# Fitting a helical minibinder to an aromatic surface

How do you cover a patch of exposed aromatic rings while accommodating the polar groups between them? That is the problem posed by this site on UPF0127 protein PYRAB11210 from *Pyrococcus abyssi*. Burying hydrophobic surface pays, but crowding it or stranding a hydrogen-bonding group costs energy. All structures and binding outcomes here are computed, not measured.

Target sequence: MGVIINESKSVKWEGKVEIADNFIKRAFGFMLRNPGHALIFILPFETRFNATIHGFFMLKSIDVIFLDSEKTVVDVTTLRPWRIYVPKKAAKYVIEGPVGLRKVLKVEVGDKVEWIT

Starting binder, 73 residues in three helices: SKEEIIKAIEQHLAQFQAALGQLGGSFSKEQLKAIVRRVREVQGEISDEDVDDIVEKAVKQAEAEAEEMKRRQ

Modelled complex:
């Protein structure tokens, strides 16, 4: 059980928080899974192209929050199945979760976000 | 842009195929083309001619990535 916190607005989302900490997890994402929890990707460096996301074989839409190396929000989107999304700015962390995540966290570009697994 | 979308698809397909290879499986070129065509139907930014090129490049990249992973182990 974990929590995601928007420190800029003092709000939180409580639920399972998984870190995609190996190549298999990062490649597969929410493929063929119901997105009932948060999945966080940690990239080796701040990047725009390698922070792109895909909806291959996704069952439902997901909310996605892109963070720079200082964990500041640089982009937010909702990804539909079978779509590709290129973030507007370079990111080091990508948070994927159920639709509604961005609303609960009230995320906006410029907010600071942290998490506890 | 269209170019960014194409490159993202190539990279993700390659990573996907390489990851599947670690699990002892693989998708055929026709299966990979089906994935790209599905993205094309939904996204609409790539042409039918792009599908073949994307898959060819992704397969080559997946082979290179799989070989690199073996050297690291």
């Amino acid at each position: 059980m974990g929590v995601i916190i928007n420190e800029s607005k003092s709000v939180k989302w409580e639920g399972k928080v998984e870190i995609a900490d190996n190549f298999i997890k990062r490649a597969f994402g929410f493929m063929l899974r119901n997105p009932g929890h948060a999945l966080i990707f940690i990239l080796p460096f701040e990047t725009r192209f390698n922070a792109t996301i895909h909806g291959f074989f996704m069952l439902k839409s997901i909310d996605v929050i892109f963070l720079d190396s200082e964990k500041t929000v640089v982009d937010v989107t909702t990804l539909r199945p079978w779509r590709i999304y290129v973030p507007k700015k370079a990111a080091k962390y990508v948070i994927e979760g159920p639709v509604g995540l961005r609303k609960v966290l009230k995320v906006e570009v410029g907010d600071k976000v942290e998490w506890i697994t | 842009s269209k170019e960014e979308i194409i490159k993202a698809i190539e990279q993700h397909l390659a990573q996907f195929q390489a990851a599947l290879g670690q699990l002892g499986g693989s998708f055929s070129k026709e299966q990979l083309k089906a994935i790209v065509r599905r993205v094309r139907e939904v996204q609409g930014e790539i042409s039918d001619e792009d599908v073949d090129d994307i898959v060819e490049k992704a397969v080559k990249q997946a082979e290179a990535e799989a070989e690199e992973m073996k050297r690291r182990q």

Each trial edits the reference, meaning the best design so far. Residues belong to the binder unless marked as the target's.

## Trial 1

Methionine in place of His12, valine in place of Gln22 and leucine in place of Arg38: a predicted impairment. On helix 1, His12 hydrogen-bonds to the side chain and backbone of target Thr52, whereas methionine offers only packing. Val22 also gives up target Phe23, while Leu38 stays against target Trp82. Either loss could matter.

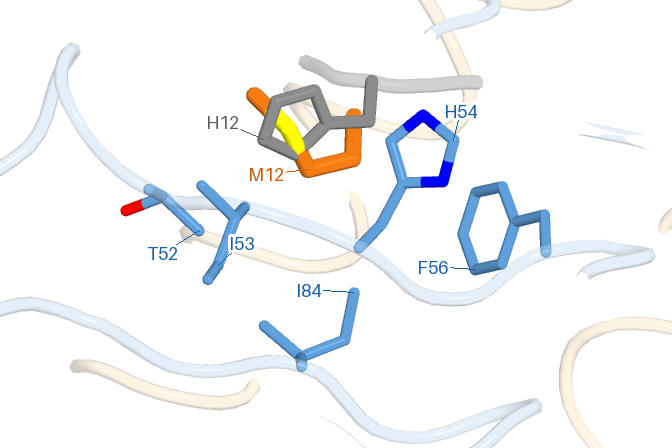
Methionine (orange) in place of His12 (gray), with target Thr52, His54, Phe56 and Ile84 in blue. Here and below, any dashes link polar atoms that lie close in one sampled model; some don't hold up in repeat predictions, and the text doesn't count them.

## Trial 2

With serine in place of Gln11, leucine in place of His12 and valine in place of Leu20, the modelled grip neither tightens nor loosens. Hydrogen bonds to target Asn50 and Thr52 disappear, but the three new side chains pick up target Phe49, Ile84 and Phe28, respectively. Added packing may offset the polar losses.

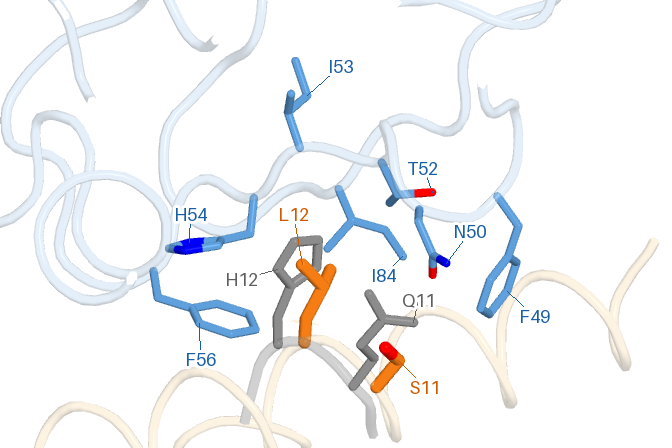
Leucine in place of His12 and serine in place of Gln11, near target Phe49, Asn50 and Thr52.

## Trial 3

Valine in place of Ala8 and glutamine in place of Ile9 are a large setback for predicted binding. In the reference, Ala8 rests on target Thr52 and Ile9 on target Ile84. The variant cannot be placed reliably, so crowding at position 8 and unwelcome polarity at 9 remain guesses.

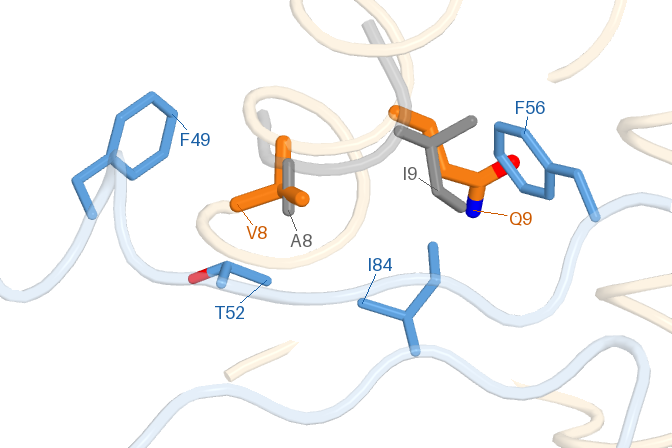
Valine in place of Ala8 and glutamine in place of Ile9, near target Thr52 and Ile84.

## Trial 4

Glutamate in place of Ala18: a slight computed impairment. Both touch target Phe23, but a carboxylate is probably a poorer neighbour for that ring. Nearby packing also shifts, with Ala19 losing target Phe28 and Gln22 losing target Ile24.

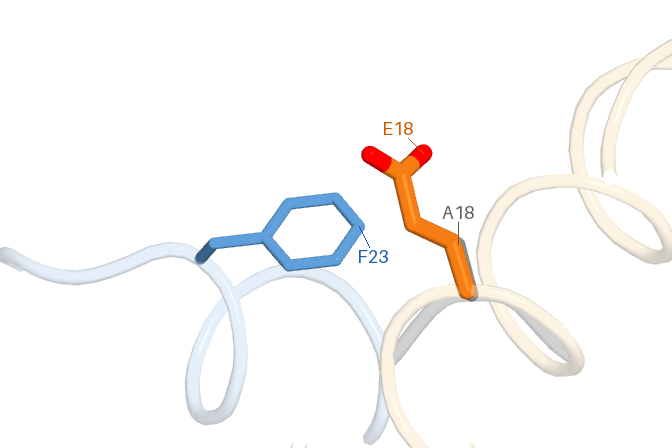
Glutamate in place of Ala18, beside target Phe23.

## Trial 5

With methionine in place of Gln11, tryptophan in place of Gln43 and arginine in place of Glu65, the predicted grip loosens. Gln43, on helix 2, hydrogen-bonds to target Arg83 and the backbone of target Ile84; tryptophan finds no lasting contact. Bonds from Gln11 to target Asn50 and from His12 to the target's Thr52 side chain also go. New packing, including Met11 on target Phe49 and Arg65 on target Phe23, apparently cannot compensate.

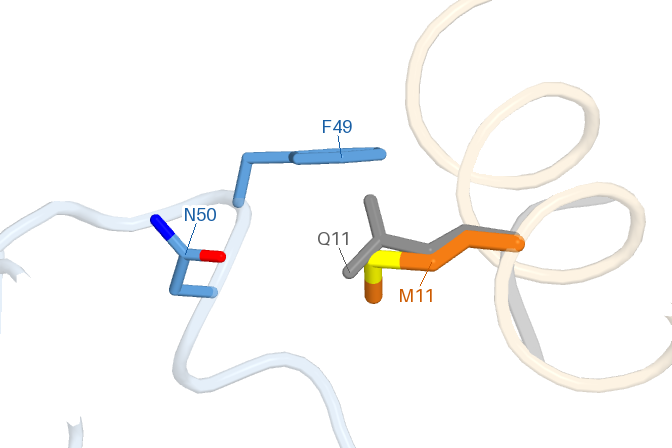
Methionine in place of Gln11, beside target Phe49 and Asn50.

## Trial 6

Leucine in place of Phe16 is a large improvement for predicted binding, and this variant becomes the reference. From helix 1, phenylalanine contacts target Phe28, Met31 and Phe57; leucine keeps just Phe28 and Met31. The contacts alone do not explain the gain, though a smaller aliphatic group may settle among these bulky neighbours with less strain.

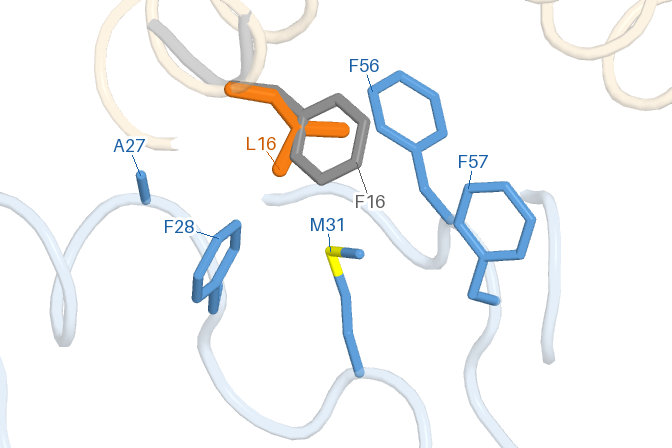
Leucine in place of Phe16, among target Phe28, Met31 and Phe57.

## Trial 7

Tryptophan in place of Leu16, tyrosine in place of Ala18 and lysine in place of Arg38: a severe predicted impairment. No dependable binding arrangement emerges. Since leucine outperforms phenylalanine beside target Phe28 and Met31, tryptophan may be too large there, but the edits facing target Phe23 and Trp82 could contribute.

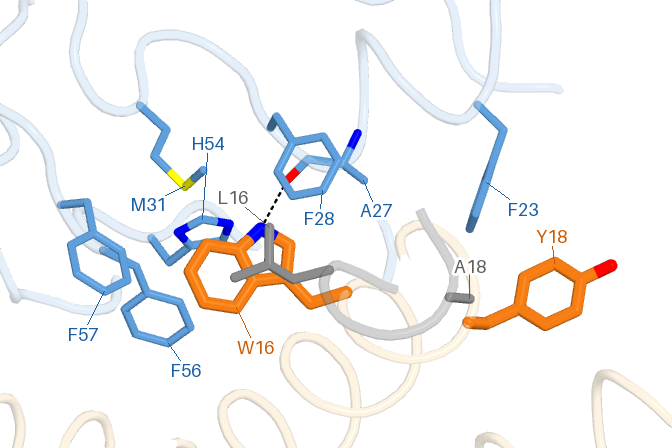
Tryptophan in place of Leu16 and tyrosine in place of Ala18, near target Phe23, Phe28 and Met31.

## Trial 8

With tyrosine in place of Ile35, the computed grip loosens sharply. This helix 2 position keeps target Phe57 but trades target Phe56 for Trp82. Helix 1 contacts change too, with Ile5 leaving target Ile84 and both Lys7 and Gln11 leaving target Phe49. The longer side chain may disturb how the whole binder sits.

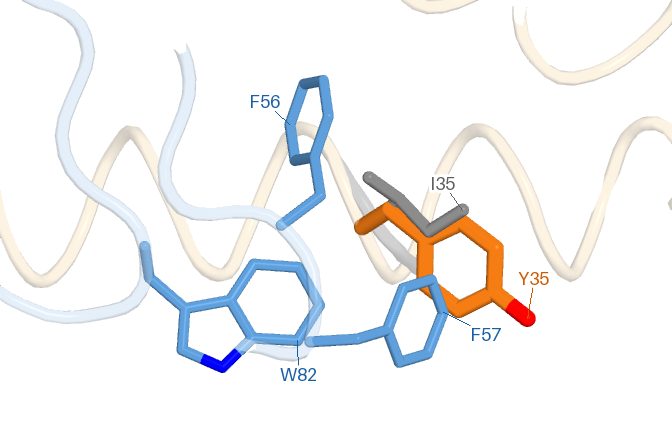
Tyrosine in place of Ile35, among target Phe56, Phe57 and Trp82.

## Trial 9

Lysine in place of Leu16 and valine in place of Arg38 are a major setback for modelled binding. The complex is too uncertain to read new contacts from. Burying a charge where leucine meets target Phe28 and Met31 is a plausible cause, although shortening the side chain against target Trp82 may also hurt.

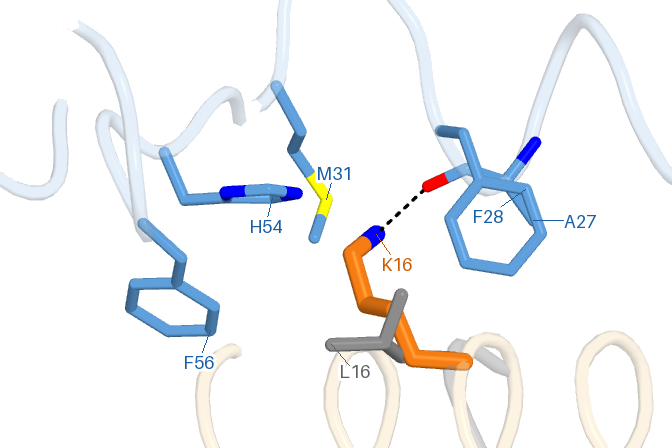
Lysine in place of Leu16, near target Phe28 and Met31.

## Trial 10

Valine in place of Ala8, serine in place of Leu13 and tryptophan in place of Leu20: a large predicted impairment, with no trustworthy docking. Serine removes a hydrophobic partner for target Phe56, and tryptophan adds bulk where leucine only grazes target Phe28. Val8, facing target Thr52, also features in trial 3, which makes it a suspect without isolating it.

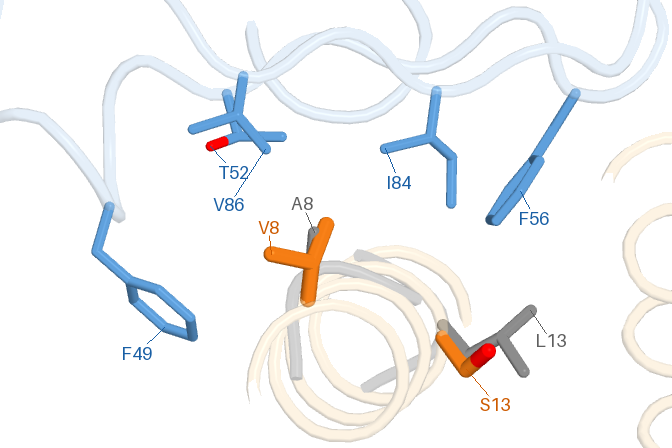
Valine in place of Ala8 and serine in place of Leu13, near target Thr52 and Phe56.

## Trial 11

With tyrosine in place of Gln11, methionine in place of Leu23 and alanine in place of Val42, the predicted grip tightens. All three enter the reference. Tyr11 lies against target Phe49 without glutamine's bond to target Asn50. Met23 reaches target Ile24 as well as Phe28. Ala42 keeps target Trp82 and gains a backbone hydrogen bond to target Arg83, perhaps because a smaller side chain lets helix 2 approach. Their separate contributions are unknown.

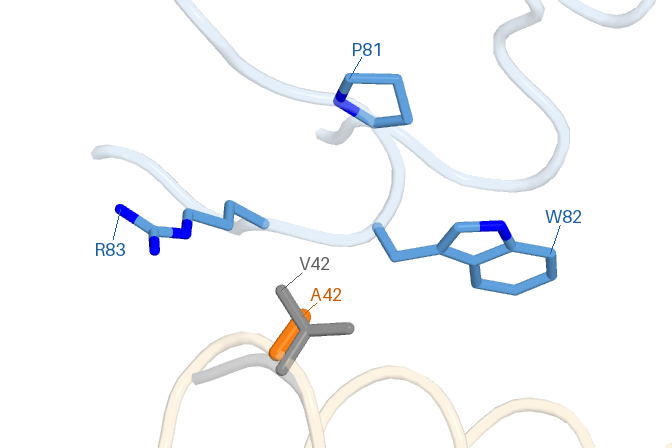
Alanine in place of Val42, beside target Pro81, Trp82 and Arg83.

## Trial 12

Tyrosine in place of Leu13 is a large setback for computed binding. Leucine sits against target Phe56, which tyrosine hardly brushes, and a new contact between Ile35 and target Trp82 does not rescue it. The rigid ring probably cannot fit where leucine does.

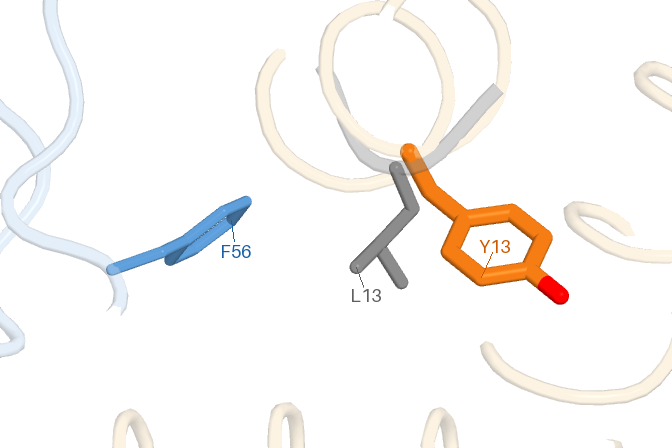
Tyrosine in place of Leu13, beside target Phe56.

## Trial 13

Lysine in place of Arg38: a predicted wash. Both long, positively charged side chains lie against target Trp82, so arginine's guanidinium seems dispensable. That points toward the other two edits as the trouble in trial 7.

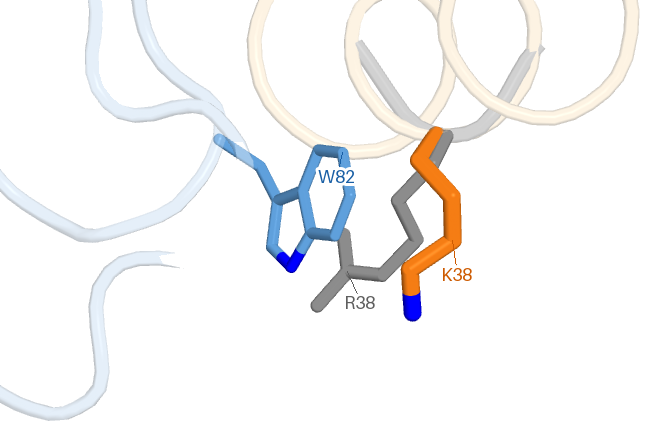
Lysine in place of Arg38, beside target Trp82.

## Trial 14

With phenylalanine in place of His12 and leucine in place of Met23, the modelled grip loosens. Phe12 adds target Ile53 and Ile84 but forfeits the hydrogen bonds to target Thr52. It may also displace its neighbours, since Ala8 loses target Thr52 and Leu13 loses target Phe56. Leu23 no longer reaches target Ile24, another possible cost.

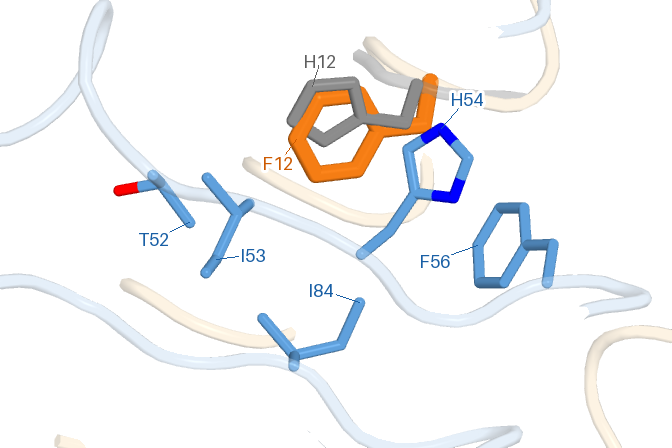
Phenylalanine in place of His12, among target Thr52, Ile53, His54, Phe56 and Ile84.

## Trial 15

Valine in place of Ile5, glycine in place of Ala19 and leucine in place of Gln43 are a setback for predicted binding. Val5 retains target Ile84. Glycine, a poor helix former, lacks the methyl that meets target Phe23, Ile24 and Phe28. Leu43 cannot make glutamine's bond to the target's Ile84 backbone, and Ala42 loses its bond to target Arg83. Positions 19 and 43 look the likelier causes.

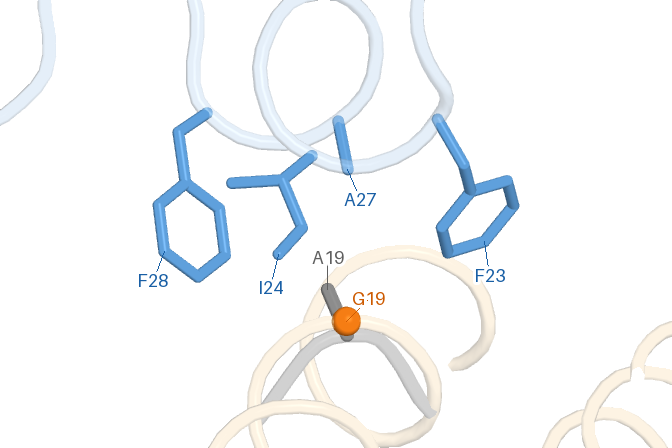
Glycine in place of Ala19, near target Phe23, Ile24 and Phe28.

## Trial 16

Alanine in place of Lys7 and leucine in place of Ala18: a computed wash. Position 7 only skims target Phe49 either way, and position 18 keeps target Phe23, while Ile5 loses target Ile84. The larger leucine finds no additional partner.

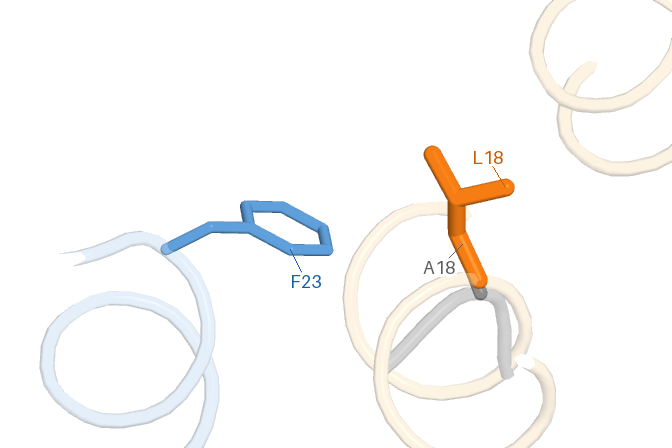
Leucine in place of Ala18, beside target Phe23.

## Trial 17

With alanine in place of Lys7 and glutamate in place of Lys57, the predicted grip tightens slightly, and both edits join the reference. Ala7 now settles against target Phe49, which lysine only skims. Position 57, on helix 3, has no persistent target contact before or after. Because Ala7 also appears in the neutral trial 16, an indirect effect of the charge reversal is possible.

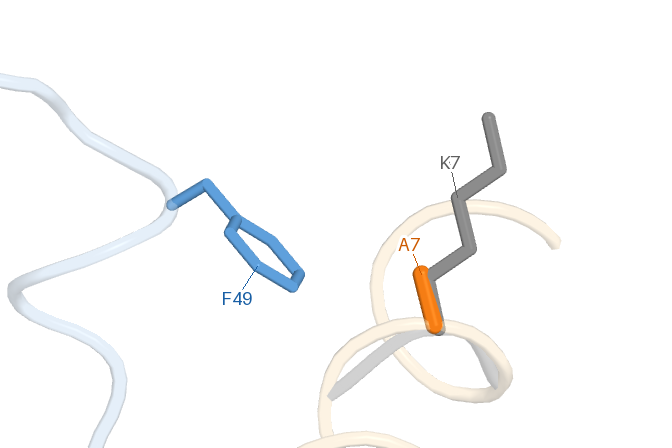
Alanine in place of Lys7, beside target Phe49.

## Trial 18

Leucine in place of His12 and tyrosine in place of Arg38 are a neutral change for predicted binding, so the reference stands. Leu12 exchanges the hydrogen bonds to target Thr52 for wider packing that includes target Ile53 and Ile84, while Tyr38 keeps target Trp82. As in trial 2, the trade appears roughly even.

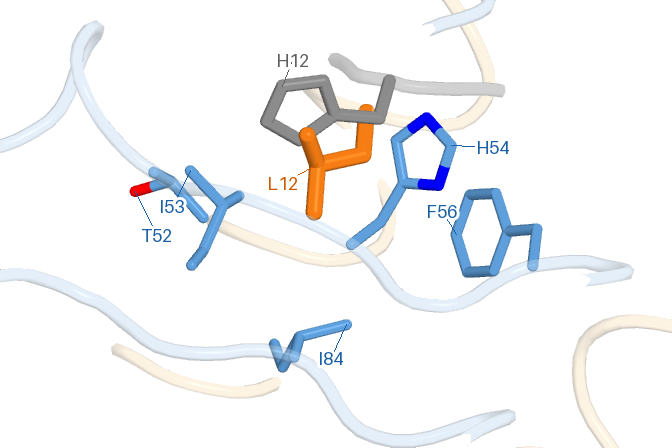
Leucine in place of His12, among target Thr52, Ile53, His54, Phe56 and Ile84.

## The best design

The trial 17 variant ranks highest, far above the start in predicted binding, and its interface is modelled with confidence. It carries forward Ala7, Tyr11, Leu16, Met23, Ala42 and Glu57.

Final sequence: SKEEIIAAIEYHLAQLQAALGQMGGSFSKEQLKAIVRRVREAQGEISDEDVDDIVEEAVKQAEAEAEEMKRRQ

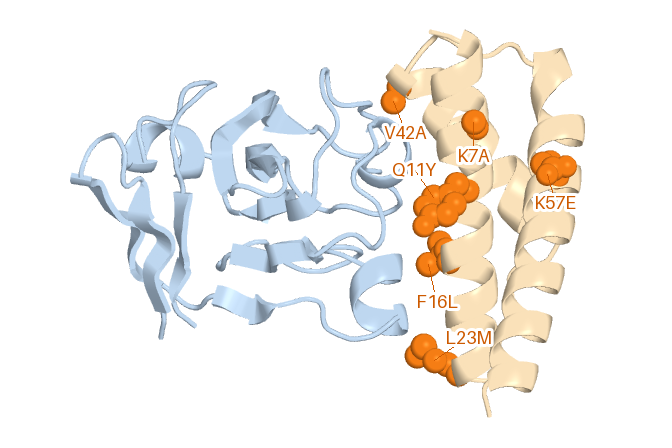
The final complex, with the target pale blue, the binder pale orange and side chains that differ from the start as orange spheres.

## What this target wants

The predictions favor medium-sized aliphatic side chains against the target's central rings: Leu16 on target Phe28 and Met31, Leu13 on target Phe56, and Ile35 across target Phe56 and Phe57. At each position, an aromatic alternative tested alone does far worse.

On the weaker evidence of combined edits, they favor alanine at 8, 19 and 42, tyrosine at 11, methionine at 23, and a Gln43 that can hydrogen-bond to the target's backbone. Position 12 accepts histidine or leucine, and position 38 appears to cover target Trp82 with arginine, lysine or tyrosine.

The modelled results argue against rings at 13, 16 and 35 and, mildly, against glutamate at 18. More tentatively, they discourage charged or polar replacements at 9, 13 and 16, glycine at 19, and hydrophobic replacements for Gln43.